How does a protein grip a surface where greasy side chains lie among hydrogen-bonding groups and negative charges? It has to cover the nonpolar atoms while compensating any polar group that it cuts off from water. This is the problem facing a 68-residue helical minibinder at a site on a rhodanese-like domain-containing protein from Dasania marina. All structures and binding effects here are computed, not measured, and may be mistaken.

The target: MKYPHVVSSVTPVQAKTLINSHDYSYLDVRTREEFSEGNVGGSVNIPLYFSIAIEEQLNNDFIADVAGVFERDSLIVVACKSGARSLAACELMLNAGFSGVVNMRGGFFGLRCDKTGAVIDKGWLDYYL

The starting binder: MTPEERKKQAEKTLIRIEEKAKKGELSDEDVKEFLSVRRELVKNGKLTASIIHKIVLLDIKVKEKEEQ

In silico complex, binder last:
């Protein structure tokens, strides 16, 4: 069965409520290097990309890695640096039958406009240190 | 929390949201989502993980609007 391409998103405040009050897991899809430099305590790191430099290196085993840790009916907040990679990860997971996934807008660091610096989406660190 | 406890909580939550909808206490957007979740529940005949997920997300949004 194929799920819609529309991925539900939540703010970091909503994500914390899901994790703390509803037993959602936090899946961090950033690179291992990004995760090692600072992360949400108790989160699981499964990179969508092993590198996001000029030549991106996609984790071709991403879904297999996720399935090795989570059941298809697991409840999961998916996050990256700013929300884009995690949105793509959610699409892959939904297509693979993970039905309880939600994207965290703003990711760990937040999303800002490159030109103006204006905050588009606040990140986990903007709310919780 | 056990799967059974999660289902019980979701059932209570859905009843509470329905009561709010009947009282006119939900936004139009949240009423639409409630009706969509109810339609899916009727179609499936049981609380699947997908339906529980949607109930939880709706409850969070409803509670946040109440706090404003």
């Amino acid at each position: 069965m194929k799920y819609p391409h529309v991925v539900s998103s939540v703010t970091p405040v909503q994500a914390k409520t899901l994790i703390n009050s509803h037993d959602y897991s936090y899946l961090d899809v950033r690179t291992r290097e990004e995760f090692s430099e600072g992360n949400v305590g108790g989160s699981v790191n499964i990179p969508l990309y092993f590198s996001i430099a000029i030549e991106e290196q996609l984790n071709n085993d991403f879904i297999a890695d996720v399935a090795g840790v989570f059941e298809r009916d697991s409840l999961i907040v998916v996050a990256c640096k700013s929300g884009a990679r995690s949105l793509a990860a959610c699409e892959l997971m939904l297509n693979a039958g993970f039905s309880g996934v939600v994207n965290m807008r703003g990711g760990f660091f937040g999303l800002r406009c490159d030109k103006t610096g204006a905050v588009i989406d606040k990140g986990w660190l903007d709310y919780y240190l | 929390m056990t799967p059974e406890e999660r289902k019980k909580q979701a059932e209570k939550t859905l009843i509470r949201i329905e009561e709010k909808a009947k009282k006119g206490e939900l936004s139009d957007e949240d009423v639409k989502e409630f009706l969509s979740v109810r339609r899916e529940l009727v179609k499936n005949g049981k609380l699947t993980a997908s339906i529980i997920h949607k109930i939880v997300l709706l409850d969070i949004k409803v509670k946040e609007k109440e706090e404003q």

Each variant is compared with the parent, meaning the best design so far.

## R6->G

R6, in the binder's first helix, forms a salt bridge with target D23 and rests against target L75. Does R6->G sacrifice binding strength? Yes, predicted strength is sacrificed. No reliable binding arrangement emerges, plausibly because glycine removes both the charge and the packing surface. The parent stays.

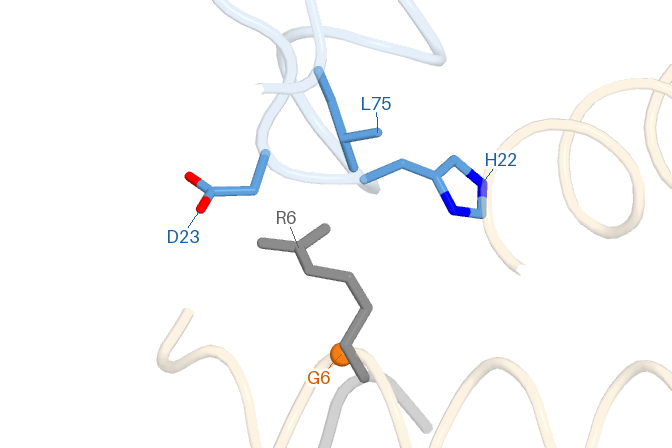
R6->G near target H22, D23 and L75, with the old side chain in gray, the new in orange and target residues in blue. Here and below, any dashes link polar atoms that lie close in one sampled model; only those that persist from model to model count as bonds in the text.

## R6->Y

Tyrosine offers an aromatic ring where arginine meets target D23 and L75. Does R6->Y hurt binding? Yes, it is predicted to hurt. The binder's placement becomes uncertain, which suggests that bulk and a hydroxyl cannot replace the salt bridge.

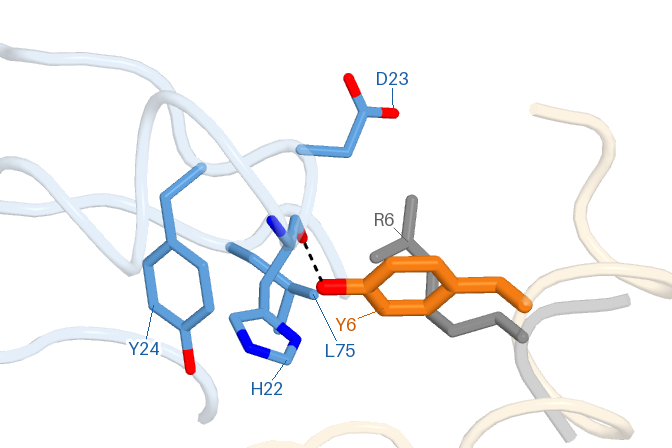
R6->Y with target H22, D23, Y24 and L75.

## R6->M

Methionine is long and flexible, like the arginine lying against target L75. If we swap in R6->M, does the binder hold on any differently? Yes, it loses hold in the prediction. No dependable complex results, and the likely missing ingredient is the positive charge facing target D23.

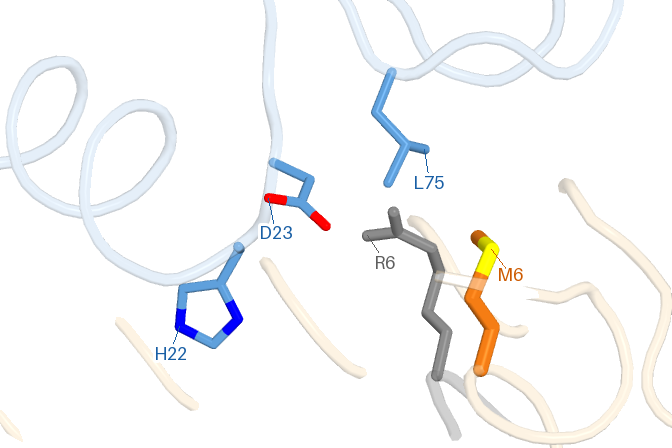
R6->M beside target H22, D23 and L75.

## A49->E

In the binder's third helix, A49 touches target D73. Would A49->E compromise the hold? Yes, it is expected to. The bound arrangement is unresolved, but repulsion between neighboring carboxylates is a reasonable explanation.

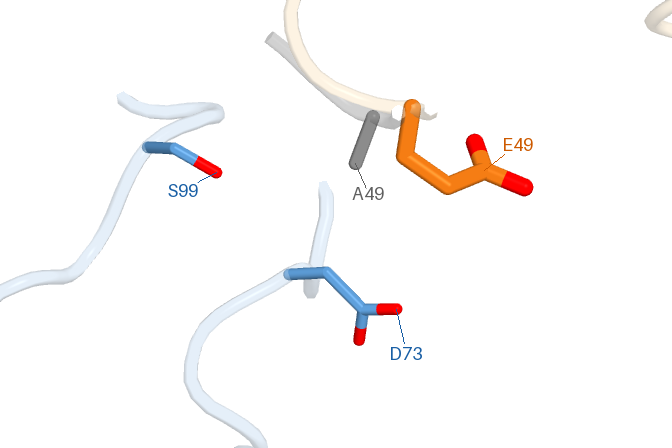
A49->E near target D73 and S99.

## R6->P

Return to the arginine that contacts target D23 and L75. Does R6->P cost binding strength? Yes, computed strength falls, and the binder finds no convincing position. Proline cannot form the salt bridge and, lacking a backbone NH, may also disturb the helix.

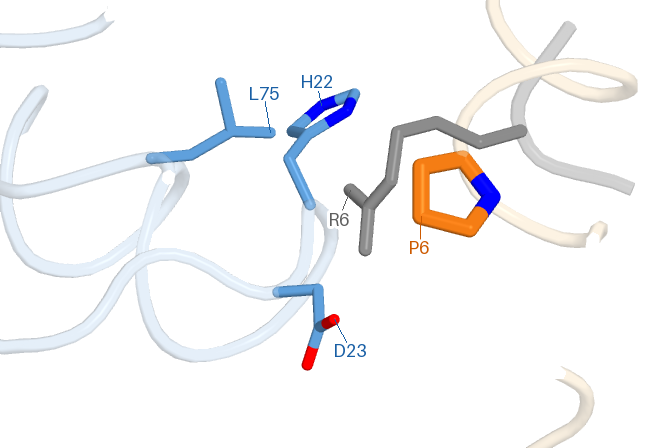
R6->P with target H22, D23 and L75.

## V56->A

The binder's V56, in the third helix, leans on target H22. Does V56->A hurt binding? No, it is predicted to help greatly, and this variant becomes the parent.

A56 touches both H22 and Y24 of the target. Binder D59 now meets H22 and hydrogen-bonds to it, and binder Q9 bonds to the backbone of target S21, although binder M1 loses its backbone bond to target D23. Valine's branches may have been keeping the surfaces apart, so that trimming them brings other partners within reach.

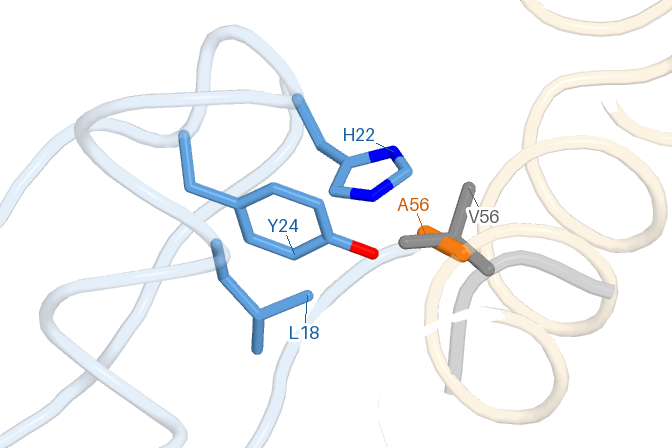
V56->A among target L18, H22 and Y24.

## D59->N

Consider D59, in the binder's third helix, with its packing and hydrogen bond to target H22. With D59->N, does the binder hold on any differently? Yes, the modelled hold is far weaker. Asparagine keeps both interactions, so the contacts do not explain the drop. Perhaps the negative charge itself matters beside the histidine.

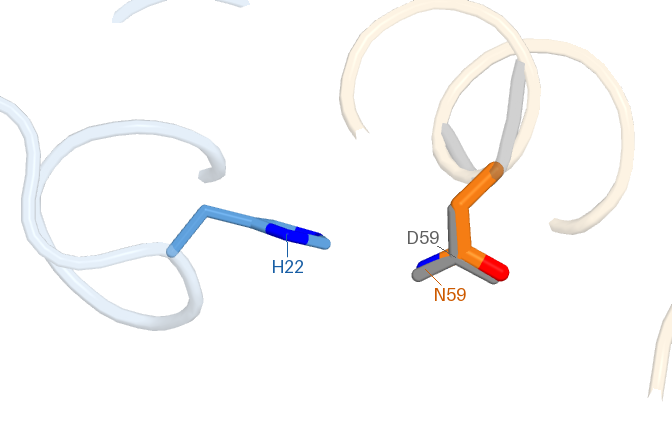
D59->N beside target H22.

## R6->F

The parent still uses R6 to reach target D23 and L75. Would R6->F be likely to compromise its hold? Yes, and severely. No trustworthy complex is predicted. Phenylalanine could suit a leucine neighbor, but it presumably leaves the aspartate without a partner, as the other uncharged replacements would.

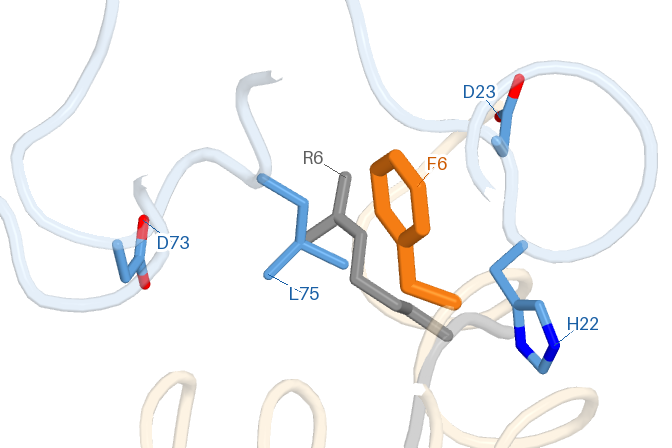
R6->F with target H22, D23, D73 and L75.

## I52->F

I52, in the binder's third helix, sits against target L75. Does I52->F sacrifice strength? Yes, predicted binding weakens. The ring reaches target H22 as well as L75, but packing is lost between binder H53 and target V102, and between binder D59 and H22. The larger residue seems to gain its contact at its neighbors' expense.

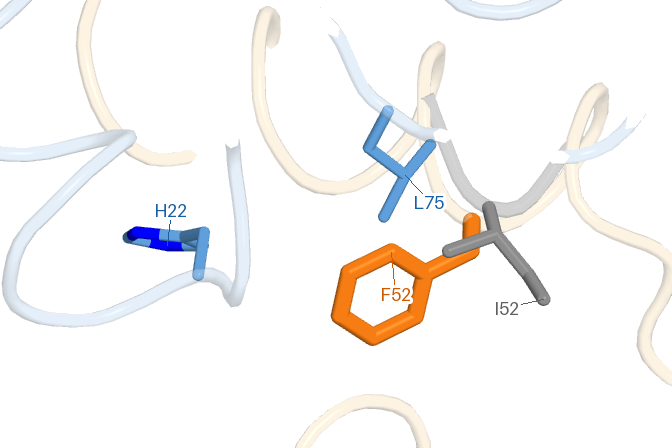
I52->F near target H22 and L75.

## A56->S

Serine adds a hydroxyl to the alanine nestled against target H22 and Y24. Does A56->S hurt binding? No, computed binding is essentially unchanged, and the parent keeps alanine. S56 retains both contacts and hydrogen-bonds to H22. That bond may only repay the cost of taking the hydroxyl out of water.

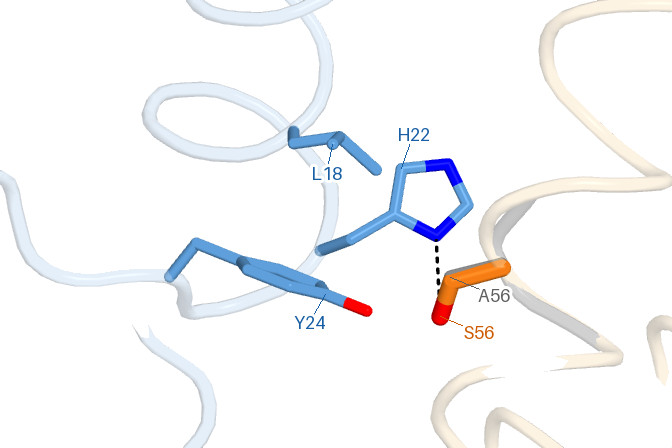
A56->S among target L18, H22 and Y24.

## A56->G

Glycine removes the methyl group that touches target H22 and Y24. If we swap in A56->G, does the hold change? Yes, it is predicted to weaken sharply, with no well-defined complex. Shrinking apparently has a limit: glycine offers little packing surface and tends to loosen a helix.

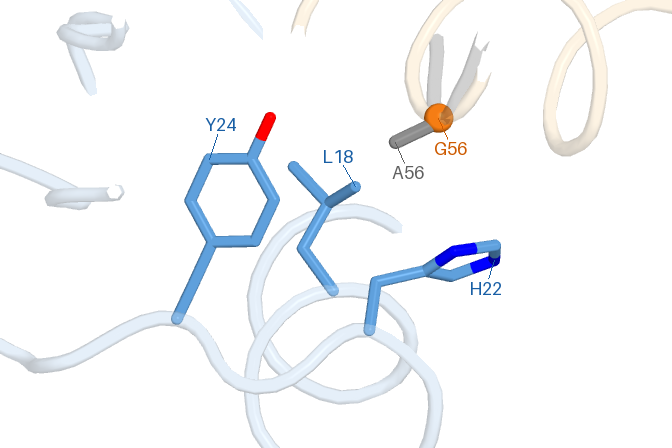
A56->G with target L18, H22 and Y24.

## A56->D

Aspartate brings a charge to where alanine meets target H22 and Y24. Would A56->D compromise the hold? Yes, the expected loss is large.

D56 hydrogen-bonds to both rings, and binder M1 and R6 gain hydrogen bonds too. However, binder D59 loses its bond and packing with H22, and binder L57 leaves target L18. Burying a carboxylate and displacing those contacts probably costs more than the new bonds return.

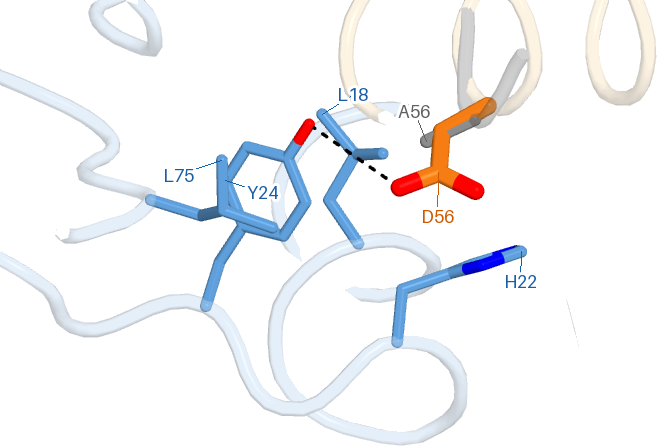
A56->D among target L18, H22, Y24 and L75.

## A49->Y

The binder's A49 presents just a methyl group to target D73. Does A49->Y give up binding strength? Yes, a great deal in the prediction, and the binder cannot be placed with confidence. Since both glutamate and tyrosine fare poorly, room here may be limited.

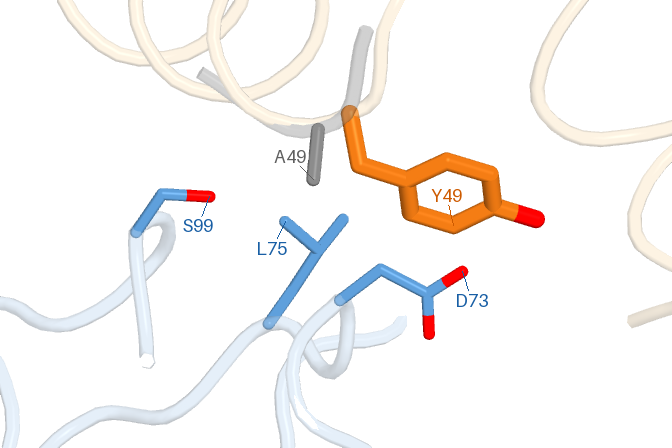
A49->Y near target D73, L75 and S99.

## V42->K

V42, in the binder's second helix, makes no consistent contact with the target. Does V42->K harm binding? No, modelled binding is about the same, and the mutation is not kept. Lysine also finds no steady partner, as we might expect away from the interface.

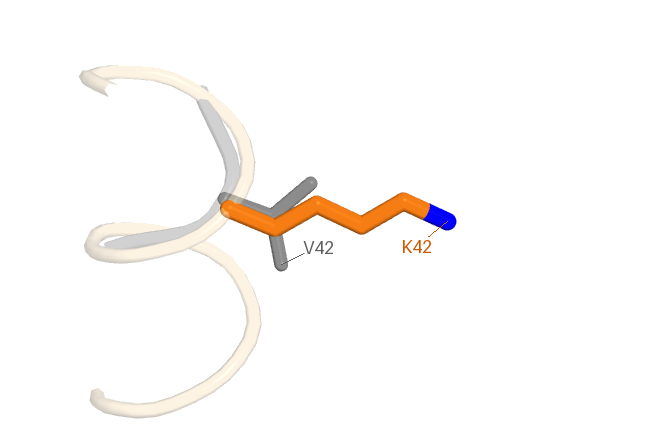
V42->K, with no target residue close enough to be drawn.

## I52->V

Valine is one carbon smaller than the isoleucine resting on target L75. With I52->V, does the binder hold on any differently? Not really; the predicted hold is much as before, and the parent stays. V52 only grazes L75, while binder R6 gains packing against target D23. Either this compensates, or the L75 contact contributes little.

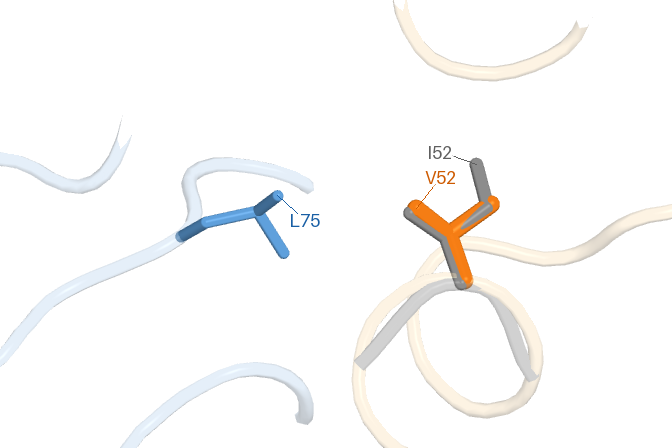
I52->V beside target L75.

## Q9->H

Q9, in the binder's first helix, hydrogen-bonds to the backbone of target S21. Would Q9->H compromise the hold? Unlikely; the hold is predicted to tighten, and this variant becomes the parent, with V56->A retained.

H9 keeps the S21 bond and adds packing and a hydrogen bond with target H22. Binder M1 also regains its backbone bond to target D23. The ring appears to do glutamine's polar job while offering a flat surface for contact.

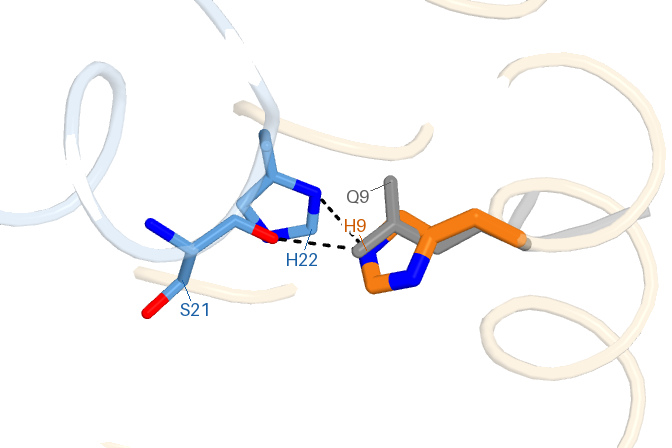
Q9->H with target S21 and H22.

## E64->R

Late in the binder's third helix, E64 lies against target Q14 and hydrogen-bonds to it. Does E64->R sacrifice strength? Yes, computed strength declines. Arginine makes no lasting contact, binder I52 parts from target L75, and binder H53 from target V102. Glutamate can accept a bond from the glutamine amide, which may help seat the whole helix.

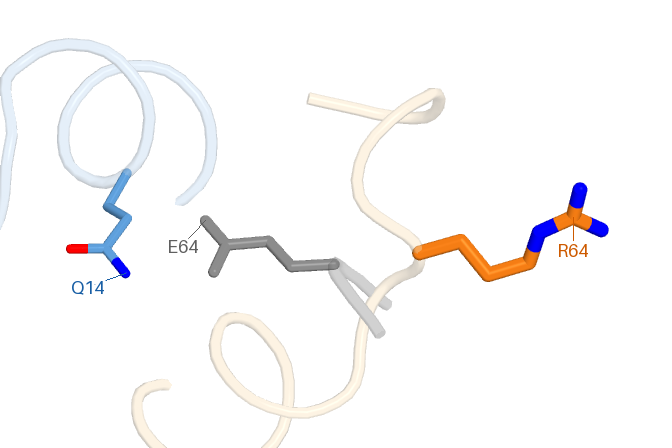
E64->R near target Q14.

## A56->M

Methionine puts a long nonpolar chain where alanine touches target H22 and Y24. Does A56->M hurt binding? Yes, predicted binding suffers. M56 contacts both rings, but binder D59 loses its packing with H22. As with valine, extra bulk seems to hinder a close approach.

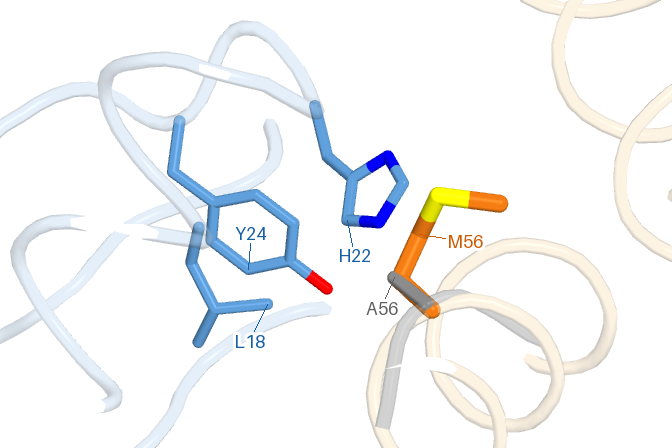
A56->M among target L18, H22 and Y24.

## I60->A

I60, in the binder's third helix, lies across target Q14, T17 and L18. If we swap in I60->A, does the binder hold on any differently? Yes, it is predicted to hold on far better, and the mutation is kept.

Alanine touches the same target residues. Elsewhere, binder T13 gains contact with target H22, binder L57 with target V102, and binder E64 hydrogen-bonds to target T11, while binder I52 leaves target L75. The smaller side chain probably lets the helix settle closer, and alanine's preference for helices may help.

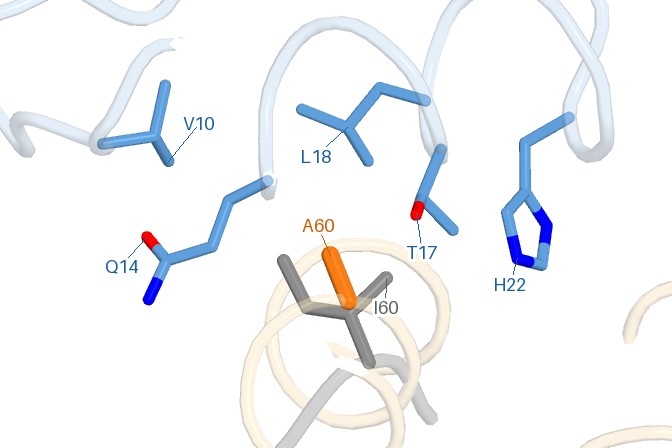
I60->A with target V10, Q14, T17, L18 and H22.

## What does this target want?

The best design carries V56->A + Q9->H + I60->A. It is predicted to bind far better than the starting binder, with a confidently modelled interface.

Its sequence: MTPEERKKHAEKTLIRIEEKAKKGELSDEDVKEFLSVRRELVKNGKLTASIIHKIALLDAKVKEKEEQ

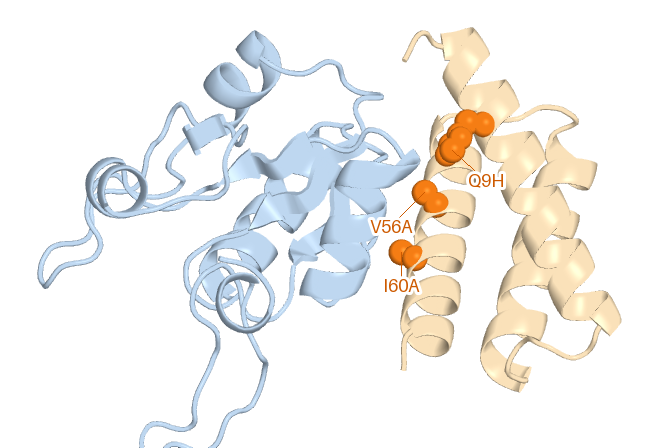
The whole final complex, with the target in pale blue, the binder in pale orange and the side chains from V56->A + Q9->H + I60->A as orange spheres.

The predictions favor small side chains where the binder's third helix meets the target: alanine at 49, 56 and 60, with serine tolerated at 56. Around target H22, they favor histidine at binder position 9 and aspartate over asparagine at 59. Glutamate at 64 suits target T11 and Q14. Binder H53 bonds to target Y24 and the V101 backbone, and binder L57 covers target L18 and V102, though neither position is varied.

Arginine is favored at binder position 6 over every replacement tried, but those comparisons use earlier parents, and R6 is not among the final contacts.

The predictions discourage bulky residues at binder positions 49, 56 and 60, phenylalanine at 52, acids at 49 and 56, glycine at 56 and charge reversal at 64. They favor side chains that leave their neighbors free to reach the target, so judge any new contact together with the ones it displaces.